# Side-chain changes in a minibinder for a Pseudomonas adhesin

The starting design was an 87-residue minibinder modelled against an adhesin from Pseudomonas.

Target sequence: MRQLRLPAALLTAAALSMCTSFAYAARDEHRFDISVTIPTFDFYAIPADPEFLQHEQRMPWNLATATLDPLRTQFDMINSSDPMTARLGYEPVLSNGRSTFGLKVTFNKQVLTLSDTLVVSAADAYHGIRVPVRIDALPPAAGFEPGDYYGSVQLIFDTTPP

Starting design: SNKRRRIILMIPTIPFEDKDGNRYRLSADFAVVKDEDGNIELLPYYPADVEGDDPDADIEIKRSADKDVVRVEVDVDGELFVFDFPL

Here is the predicted structure of the unmutated complex.
Amino acid sequence: MRQLRLPAALLTAAALSMCTSFAYAARDEHRFDISVTIPTFDFYAIPADPEFLQHEQRMPWNLATATLDPLRTQFDMINSSDPMTARLGYEPVLSNGRSTFGLKVTFNKQVLTLSDTLVVSAADAYHGIRVPVRIDALPPAAGFEPGDYYGSVQLIFDTTPP
Amino acid sequence: SNKRRRIILMIPTIPFEDKDGNRYRLSADFAVVKDEDGNIELLPYYPADVEGDDPDADIEIKRSADKDVVRVEVDVDGELFVFDFPL
Repeated sequence: MRQLRLPAALLTAAALSMCTSFAYAARDEHRFDISVTIPTFDFYAIPADPEFLQHEQRMPWNLATATLDPLRTQFDMINSSDPMTARLGYEPVLSNGRSTFGLKVTFNKQVLTLSDTLVVSAADAYHGIRVPVRIDALPPAAGFEPGDYYGSVQLIFDTTPP
Repeated sequence: SNKRRRIILMIPTIPFEDKDGNRYRLSADFAVVKDEDGNIELLPYYPADVEGDDPDADIEIKRSADKDVVRVEVDVDGELFVFDFPL
């Protein structure tokens, strides 16, 4: 025991040296590739397929229809106290720098808008439920122009007010 | 019902170009949990990635949250790019 408990000064000196290097390195060096998910079991919304987070999501071009195929995924939803609402934070738009098009987000069979939409009933939210989510490209009036398109989607999930 | 929390999920794809003309794409999915007092917590399990013309580029990505903004900083071979996402 005494050999394993080195003097506090010795451990402090090693700790200070390691802390100085580790603190400097930890601030600038690496994010460890350790994923620790500790969900609160009372409220979350998360993609059901963890691989979804690891892969860029692409909408395939359909040559037969001259449209983009929808993106389809699933979310795990739980809220132990209330139903769950969802909304868009802003209108989702993709751009190639010259042309834009919008997206339609359908969350658990509900088309999302900028306003709160009930997407999970209280009964389903209490037990947890896996729900479908789909994203459709909205064709612009002149059709889709070629190019690489970029943008973002913001989803906001709330408990319903009492 | 007295503990309102909000999850804000962002799924961005952002193009950018370094000083040498190499083109890159940032995919920086993130989620924050916001409580009733306005405190935010950036959830750690959403990865970020940069793909681009130079596959050998030394790329570092840092994410932070402050007030109503998530900041993603991308360092490409010492050149810093900053993307702010309002919450």

The binder's first strand ran alongside a target strand, with Ile7, Leu9, Ile11 and Thr13 making backbone hydrogen bonds to target Phe157, Leu155, Val153 and Gly151, respectively. Binder Arg5, Arg6 and Arg25 formed salt bridges with target Asp42, Asp158 and Glu56, while binder Tyr46 and Pro47 rested against a target helix at Leu53.

All structures and binding effects here came from computational prediction, and none was measured. Each mutant was built from and compared with the baseline, the best design up to that point.

## 1. I11L+P44D

The calculation favored I11L+P44D, which became the baseline. Binder Leu11 kept the backbone hydrogen bond to target Val153 and added nonpolar contact with it, perhaps because leucine branches farther from the backbone than isoleucine. The binder shifted, and its Thr13 gained a hydrogen bond to target Ser152. Binder position 44 had no steady target contact before or after, but an indirect contribution remained possible.

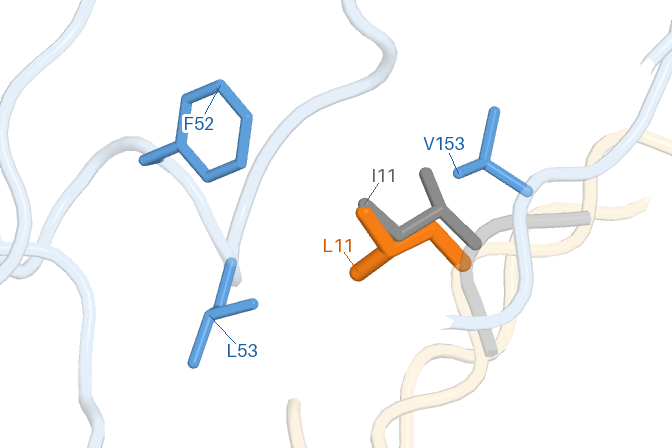
I11L near target Phe52, Leu53 and Val153, with the old side chain gray, the new one orange and target residues blue. Each close-up shows one of several predicted models, with close polar atoms joined by dashes; the description keeps to bonds found in a majority of the models.

## 2. R25D+D29V

R25D+D29V was predicted to bind worse. Binder Arg25, on the second strand, had paired with target Glu56, though it also lay near Arg58. Aspartate hydrogen-bonded to target Tyr150 but replaced the salt bridge with two neighboring negative charges, a plausible cost. Binder position 29 touched target Leu53 as either aspartate or valine.

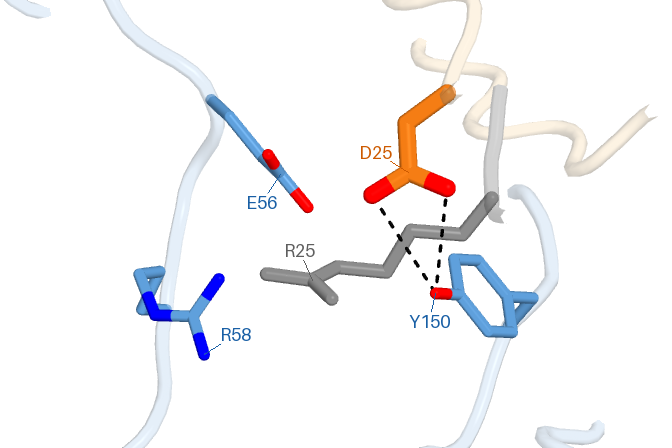
R25D with target Glu56, Arg58 and Tyr150.

## 3. R6Y+I7V

R6Y+I7V was strongly disfavored by the calculation, and no reliable placement emerged. In the baseline, binder Arg6 paired with target Asp158, and binder Ile7 nestled among target Phe43, Tyr44, Ala45 and Phe157. Tyrosine lacks the charge and valine is one carbon smaller, so either change could have been responsible.

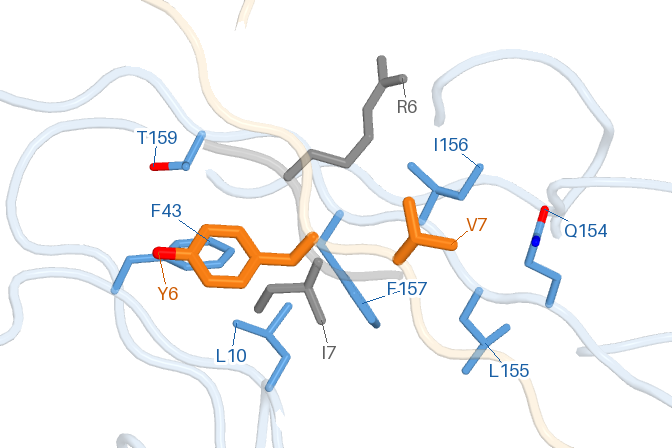
R6Y+I7V with target residues including Phe43, Ile156 and Phe157.

## 4. I8N+L42S

I8N+L42S was predicted to bind far worse, with an uncertain position on the target. Binder Ile8 had lain against target Gln154 and Ile156, a contact that polar asparagine would probably make less well. Binder Leu42 had no steady target contact, although replacing it could have disturbed the binder's fold.

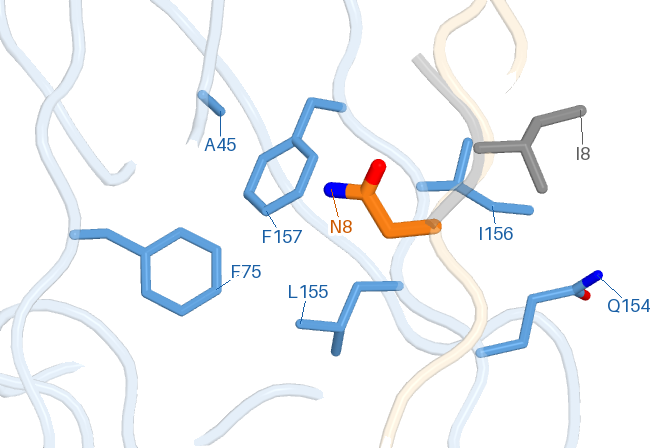
I8N laid onto the baseline pose, near target Gln154, Leu155 and Ile156.

## 5. R6K+L9K

The calculation heavily disfavored R6K+L9K and could not dock it convincingly. Lysine preserved the positive charge at binder position 6, near target Asp158. At binder position 9, it introduced a charge where leucine had met target Phe75 and Leu155. Burying a charge among nonpolar groups is costly, making L9K the likelier cause.

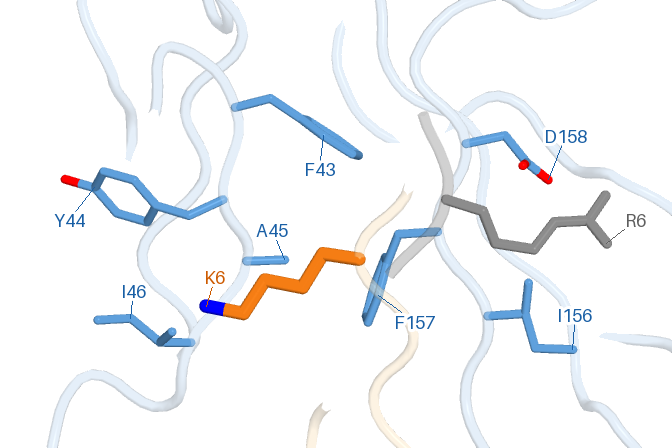
R6K laid onto the baseline pose, near target Ile156, Phe157 and Asp158.

## 6. S1H+I8N

For S1H+I8N, predicted binding was much worse. Binder Asn8 hydrogen-bonded to target Gln154 but lost the contact isoleucine had made with Ile156. Binder position 1 made no lasting target contact in either form. This second large drop with I8N suggested that a hydrogen bond could not replace nonpolar contact here.

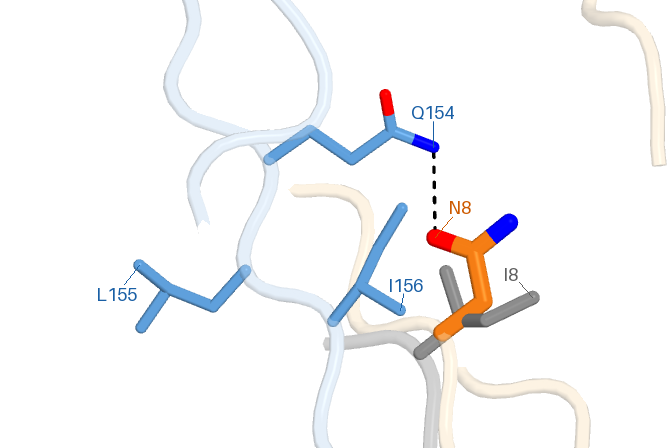
I8N with target Gln154, Leu155 and Ile156.

## 7. V33M+P86Y

V33M+P86Y left predicted binding about the same, and the baseline was retained. Binder Met33 reached target Phe43, which valine had not, and binder Tyr86 made a backbone hydrogen bond to target Gln154, which proline had only grazed. As the binder shifted, however, its Thr13 lost the bond to target Ser152. Gains and losses may have cancelled.

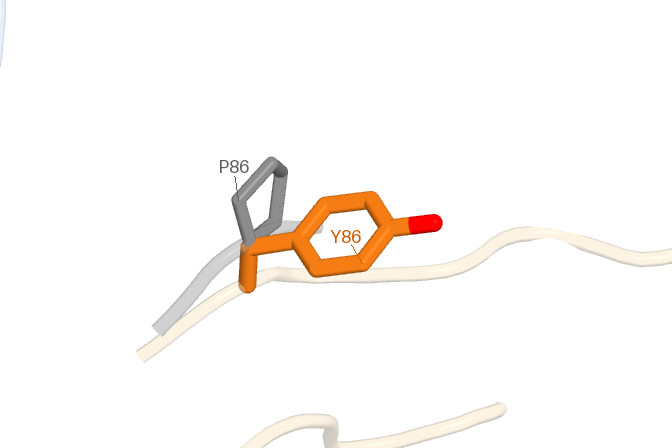
P86Y, with no target residue close enough to be drawn.

## 8. I8K+I14V

I8K+I14V was disfavored by a wide margin, and the calculation gave no dependable binding arrangement. Binder Ile14 had only brushed target Ser152, whereas binder Ile8 had sat against target Gln154 and Ile156. The charged lysine was the more probable cause, consistent with both asparagine mutants.

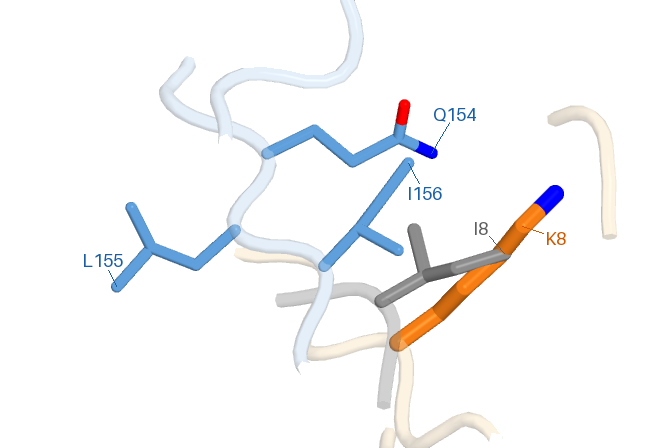
I8K with target Gln154, Leu155 and Ile156.

## 9. M10L+P47G

Predicted binding was worse with M10L+P47G. Binder Met10 had touched target Tyr90 and Gln154, but the shorter leucine reached only Gln154. On the binder's third strand, Gly47 gave up proline's contact with target Gln54. Either loss could have mattered, and a new contact between binder Leu43 and target Phe41 did not compensate.

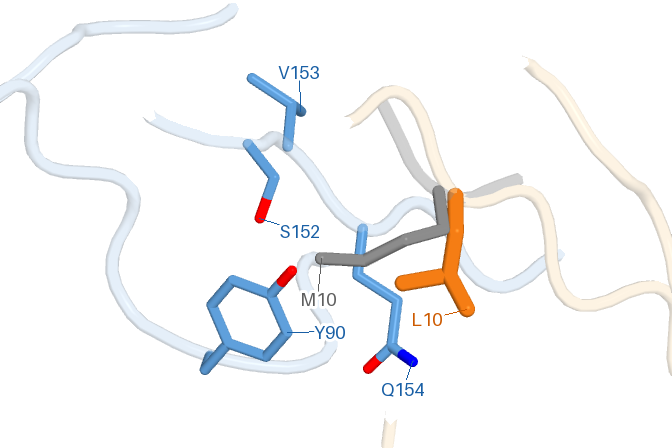
M10L with target Tyr90, Ser152, Val153 and Gln154.

## 10. P12S+P47S

P12S+P47S was predicted to bind better and became the baseline. Binder Pro12 had skimmed target Gly151 and Ser152, whereas serine sat against Ser152 and hydrogen-bonded to it. Binder Ser47 exchanged proline's contact with target Gln54 for a hydrogen bond to the Leu53 backbone. Both new bonds may have helped offset contacts lost elsewhere, including binder Leu11's side-chain contact with target Val153.

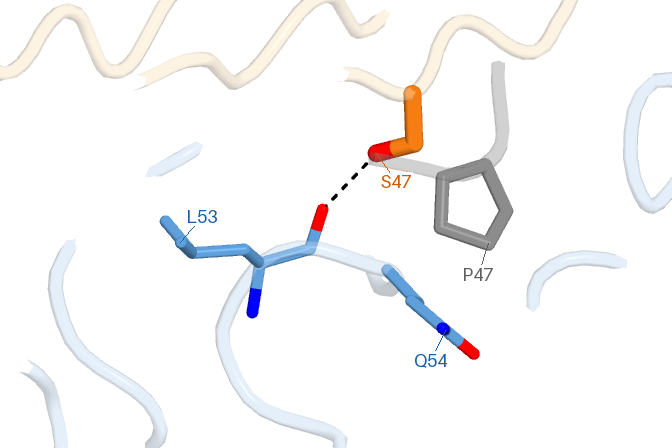
P47S near target Leu53 and Gln54, with the old binder laid onto the new pose.

## 11. I8A+K62I

The calculation disfavored I8A+K62I. Binder Ala8 made only glancing contact with target Gln154, Leu155 and Ile156, and binder position 62 had no steady target contact before or after. Alanine is nonpolar but small, so the result suggested that position 8 needed bulk as well as hydrophobicity.

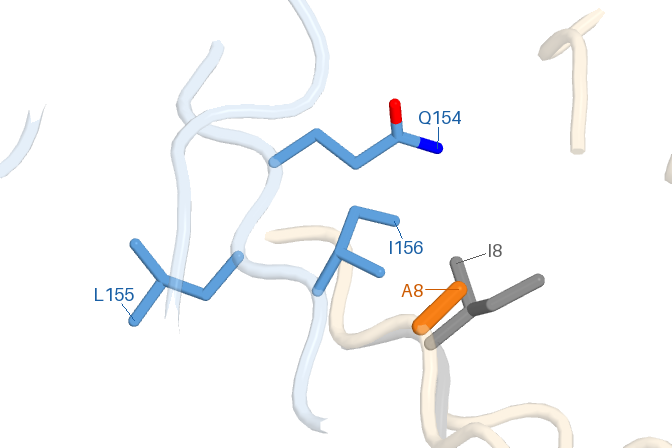
I8A with target Gln154, Leu155 and Ile156.

## 12. M10Q+S47K

M10Q+S47K was favored by the calculation and was carried forward as the baseline. Binder Gln10 hydrogen-bonded to target Tyr90 and Gln154, which methionine had simply touched. Glutamine has similar reach but ends in an amide suited to these polar partners. Binder Lys47 traded serine's bond to the target Leu53 backbone for one to the Gln54 backbone, and also lay against Gln54. The two contributions could not be separated.

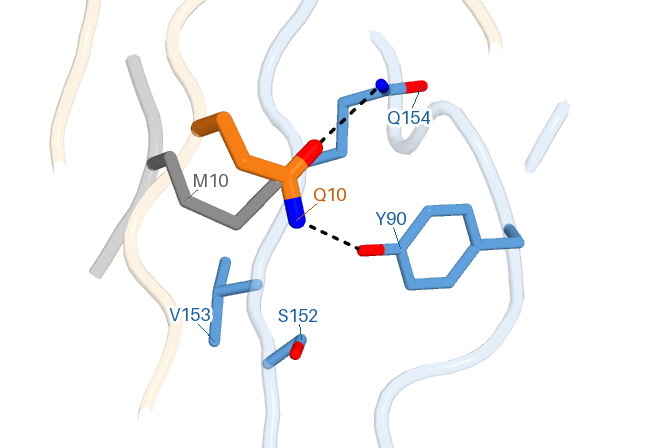
M10Q with target Tyr90, Ser152, Val153 and Gln154.

## 13. R6K+L42M

R6K+L42M was neither favored nor disfavored to any clear degree, so the baseline stayed. Binder Lys6 still touched target Asp158 and lay near Arg87, but lacked arginine's salt bridge and its contact with Ile156. Binder position 42 remained without steady target contact. Tolerance of Lys6 here supported L9K as the main problem in mutant 5.

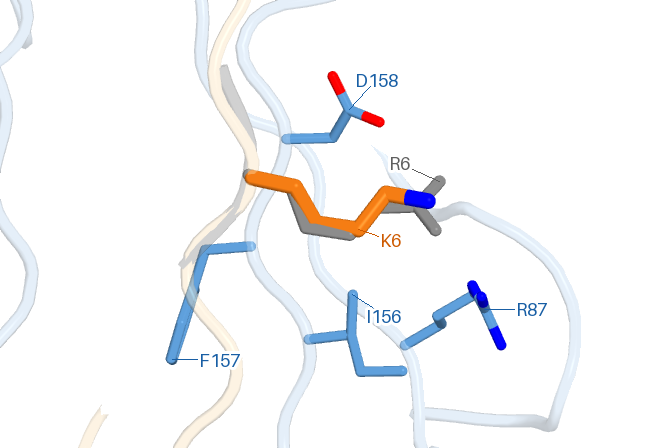
R6K with target Arg87, Ile156, Phe157 and Asp158.

## 14. S12R+V33A

S12R+V33A was predicted to bind much worse. Binder Arg12 touched target Ser152 without serine's hydrogen bond, and in the shifted complex binder Ile8 lost target Ile156. The bulky arginine may have disturbed the strand pairing. Binder position 33 had no steady target contact in either form, but alanine could have loosened the fold.

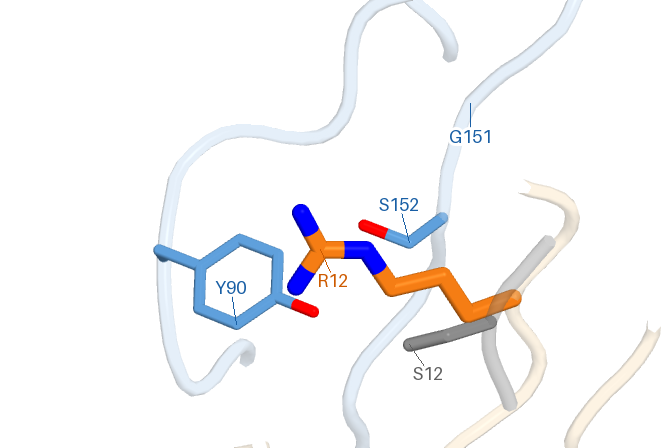
S12R with target Tyr90, Gly151 and Ser152.

## 15. Y46R+R63A

Y46R+R63A was disfavored by the calculation. Binder Arg46 touched target Leu53 as tyrosine had, and binder Ala63 gained a contact with target Phe32. These local contacts did not explain the result. The binder also moved, and its Arg5 lost backbone hydrogen bonding with target Thr159, which may have weakened that end of the paired strands.

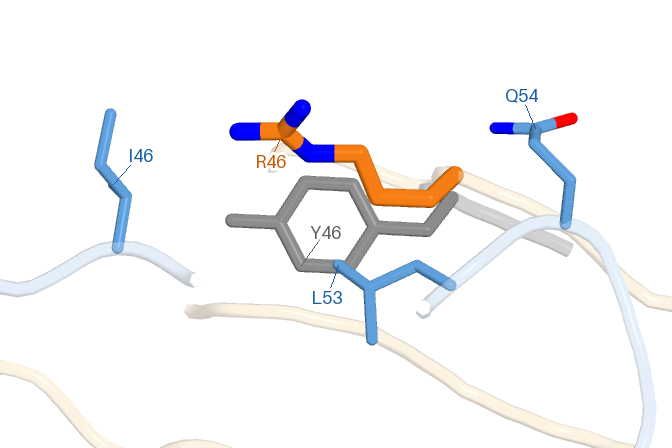
Y46R near target Ile46, Leu53 and Gln54, with the old binder laid onto the new pose.

## 16. Q10I+R63Y

With Q10I+R63Y, the design was predicted to bind worse. Binder Ile10 touched target Gln154 but could not reproduce glutamine's hydrogen bonds to it and Tyr90. Nearby, binder Ser12 lost its bond to target Ser152. These losses probably outweighed a new contact between binder Tyr63 and target Arg31.

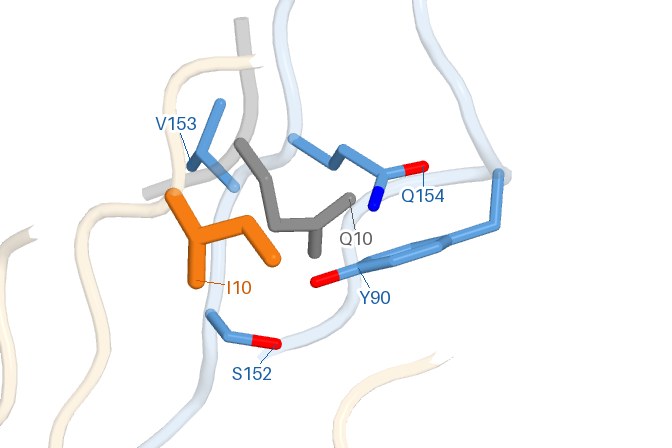
Q10I with target Tyr90, Ser152, Val153 and Gln154.

## 17. Q10F+I61W

The calculation disfavored Q10F+I61W. Binder Phe10 leaned on target Gln154, again without either of glutamine's hydrogen bonds, while binder position 61 made no steady target contact before or after. As with isoleucine, nonpolar bulk appeared to be a poor substitute for the amide.

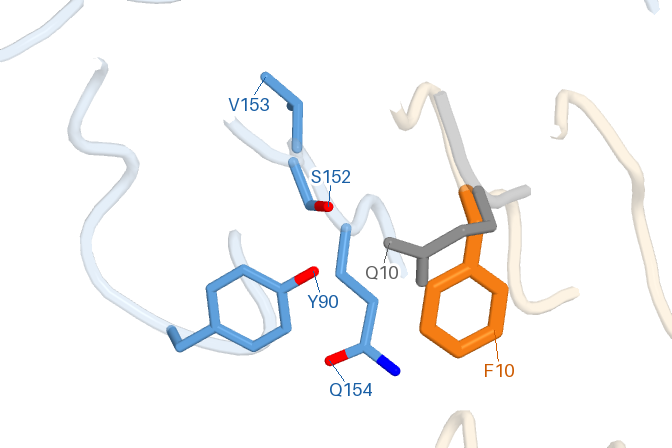
Q10F with target Tyr90, Ser152, Val153 and Gln154.

## The final design

Mutant 12 was the best overall, carrying M10Q+I11L+P12S+P44D+P47K relative to the start. It was predicted to bind far better than the starting design, and its interface was modelled with confidence.

Final design: SNKRRRIILQLSTIPFEDKDGNRYRLSADFAVVKDEDGNIELLDYYKADVEGDDPDADIEIKRSADKDVVRVEVDVDGELFVFDFPL

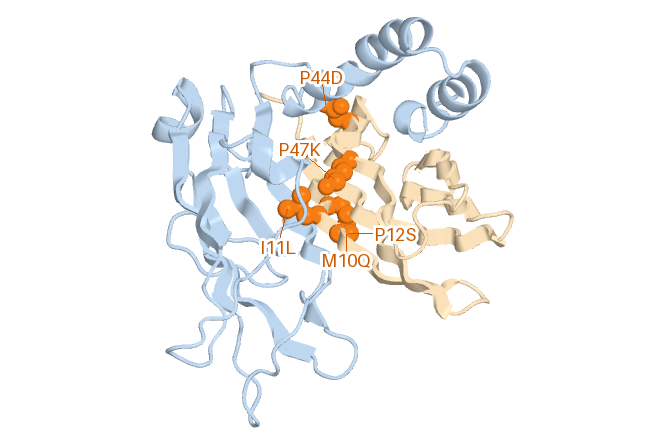
The final complex, with the target pale blue, the binder pale orange and side chains that differ from the start as orange spheres.

## What the target wants from a binder

The predictions favored a binder strand paired along target Gly151 to Thr159, with backbone hydrogen bonds from binder positions 5, 7, 9, 11 and 13. One face was largely nonpolar: binder Ile7 met target Phe43 and Phe157, Leu9 met target Phe75 and Leu155, and Leu11 met target Phe52.

On the other face, the preferred chemistry varied along the strand. The predictions favored a sizeable nonpolar residue at binder position 8 against target Ile156, glutamine at 10 bonding to target Tyr90 and Gln154, and a small serine at 12 bonding to target Ser152. Arginine or lysine served at binder position 6, near target Asp158. Beyond this strand, favored designs kept binder Arg25 beside target Glu56 and Tyr46 against target Leu53, with a hydrogen-bond donor at binder position 47 reaching the target helix backbone.

The predictions argued against asparagine, lysine or alanine at binder position 8, lysine at 9, leucine, isoleucine or phenylalanine at 10, arginine at 12 and aspartate at 25. Because every mutant carried two changes, these preferences remained inferences, best supported at positions 8 and 10, where several substitutions agreed.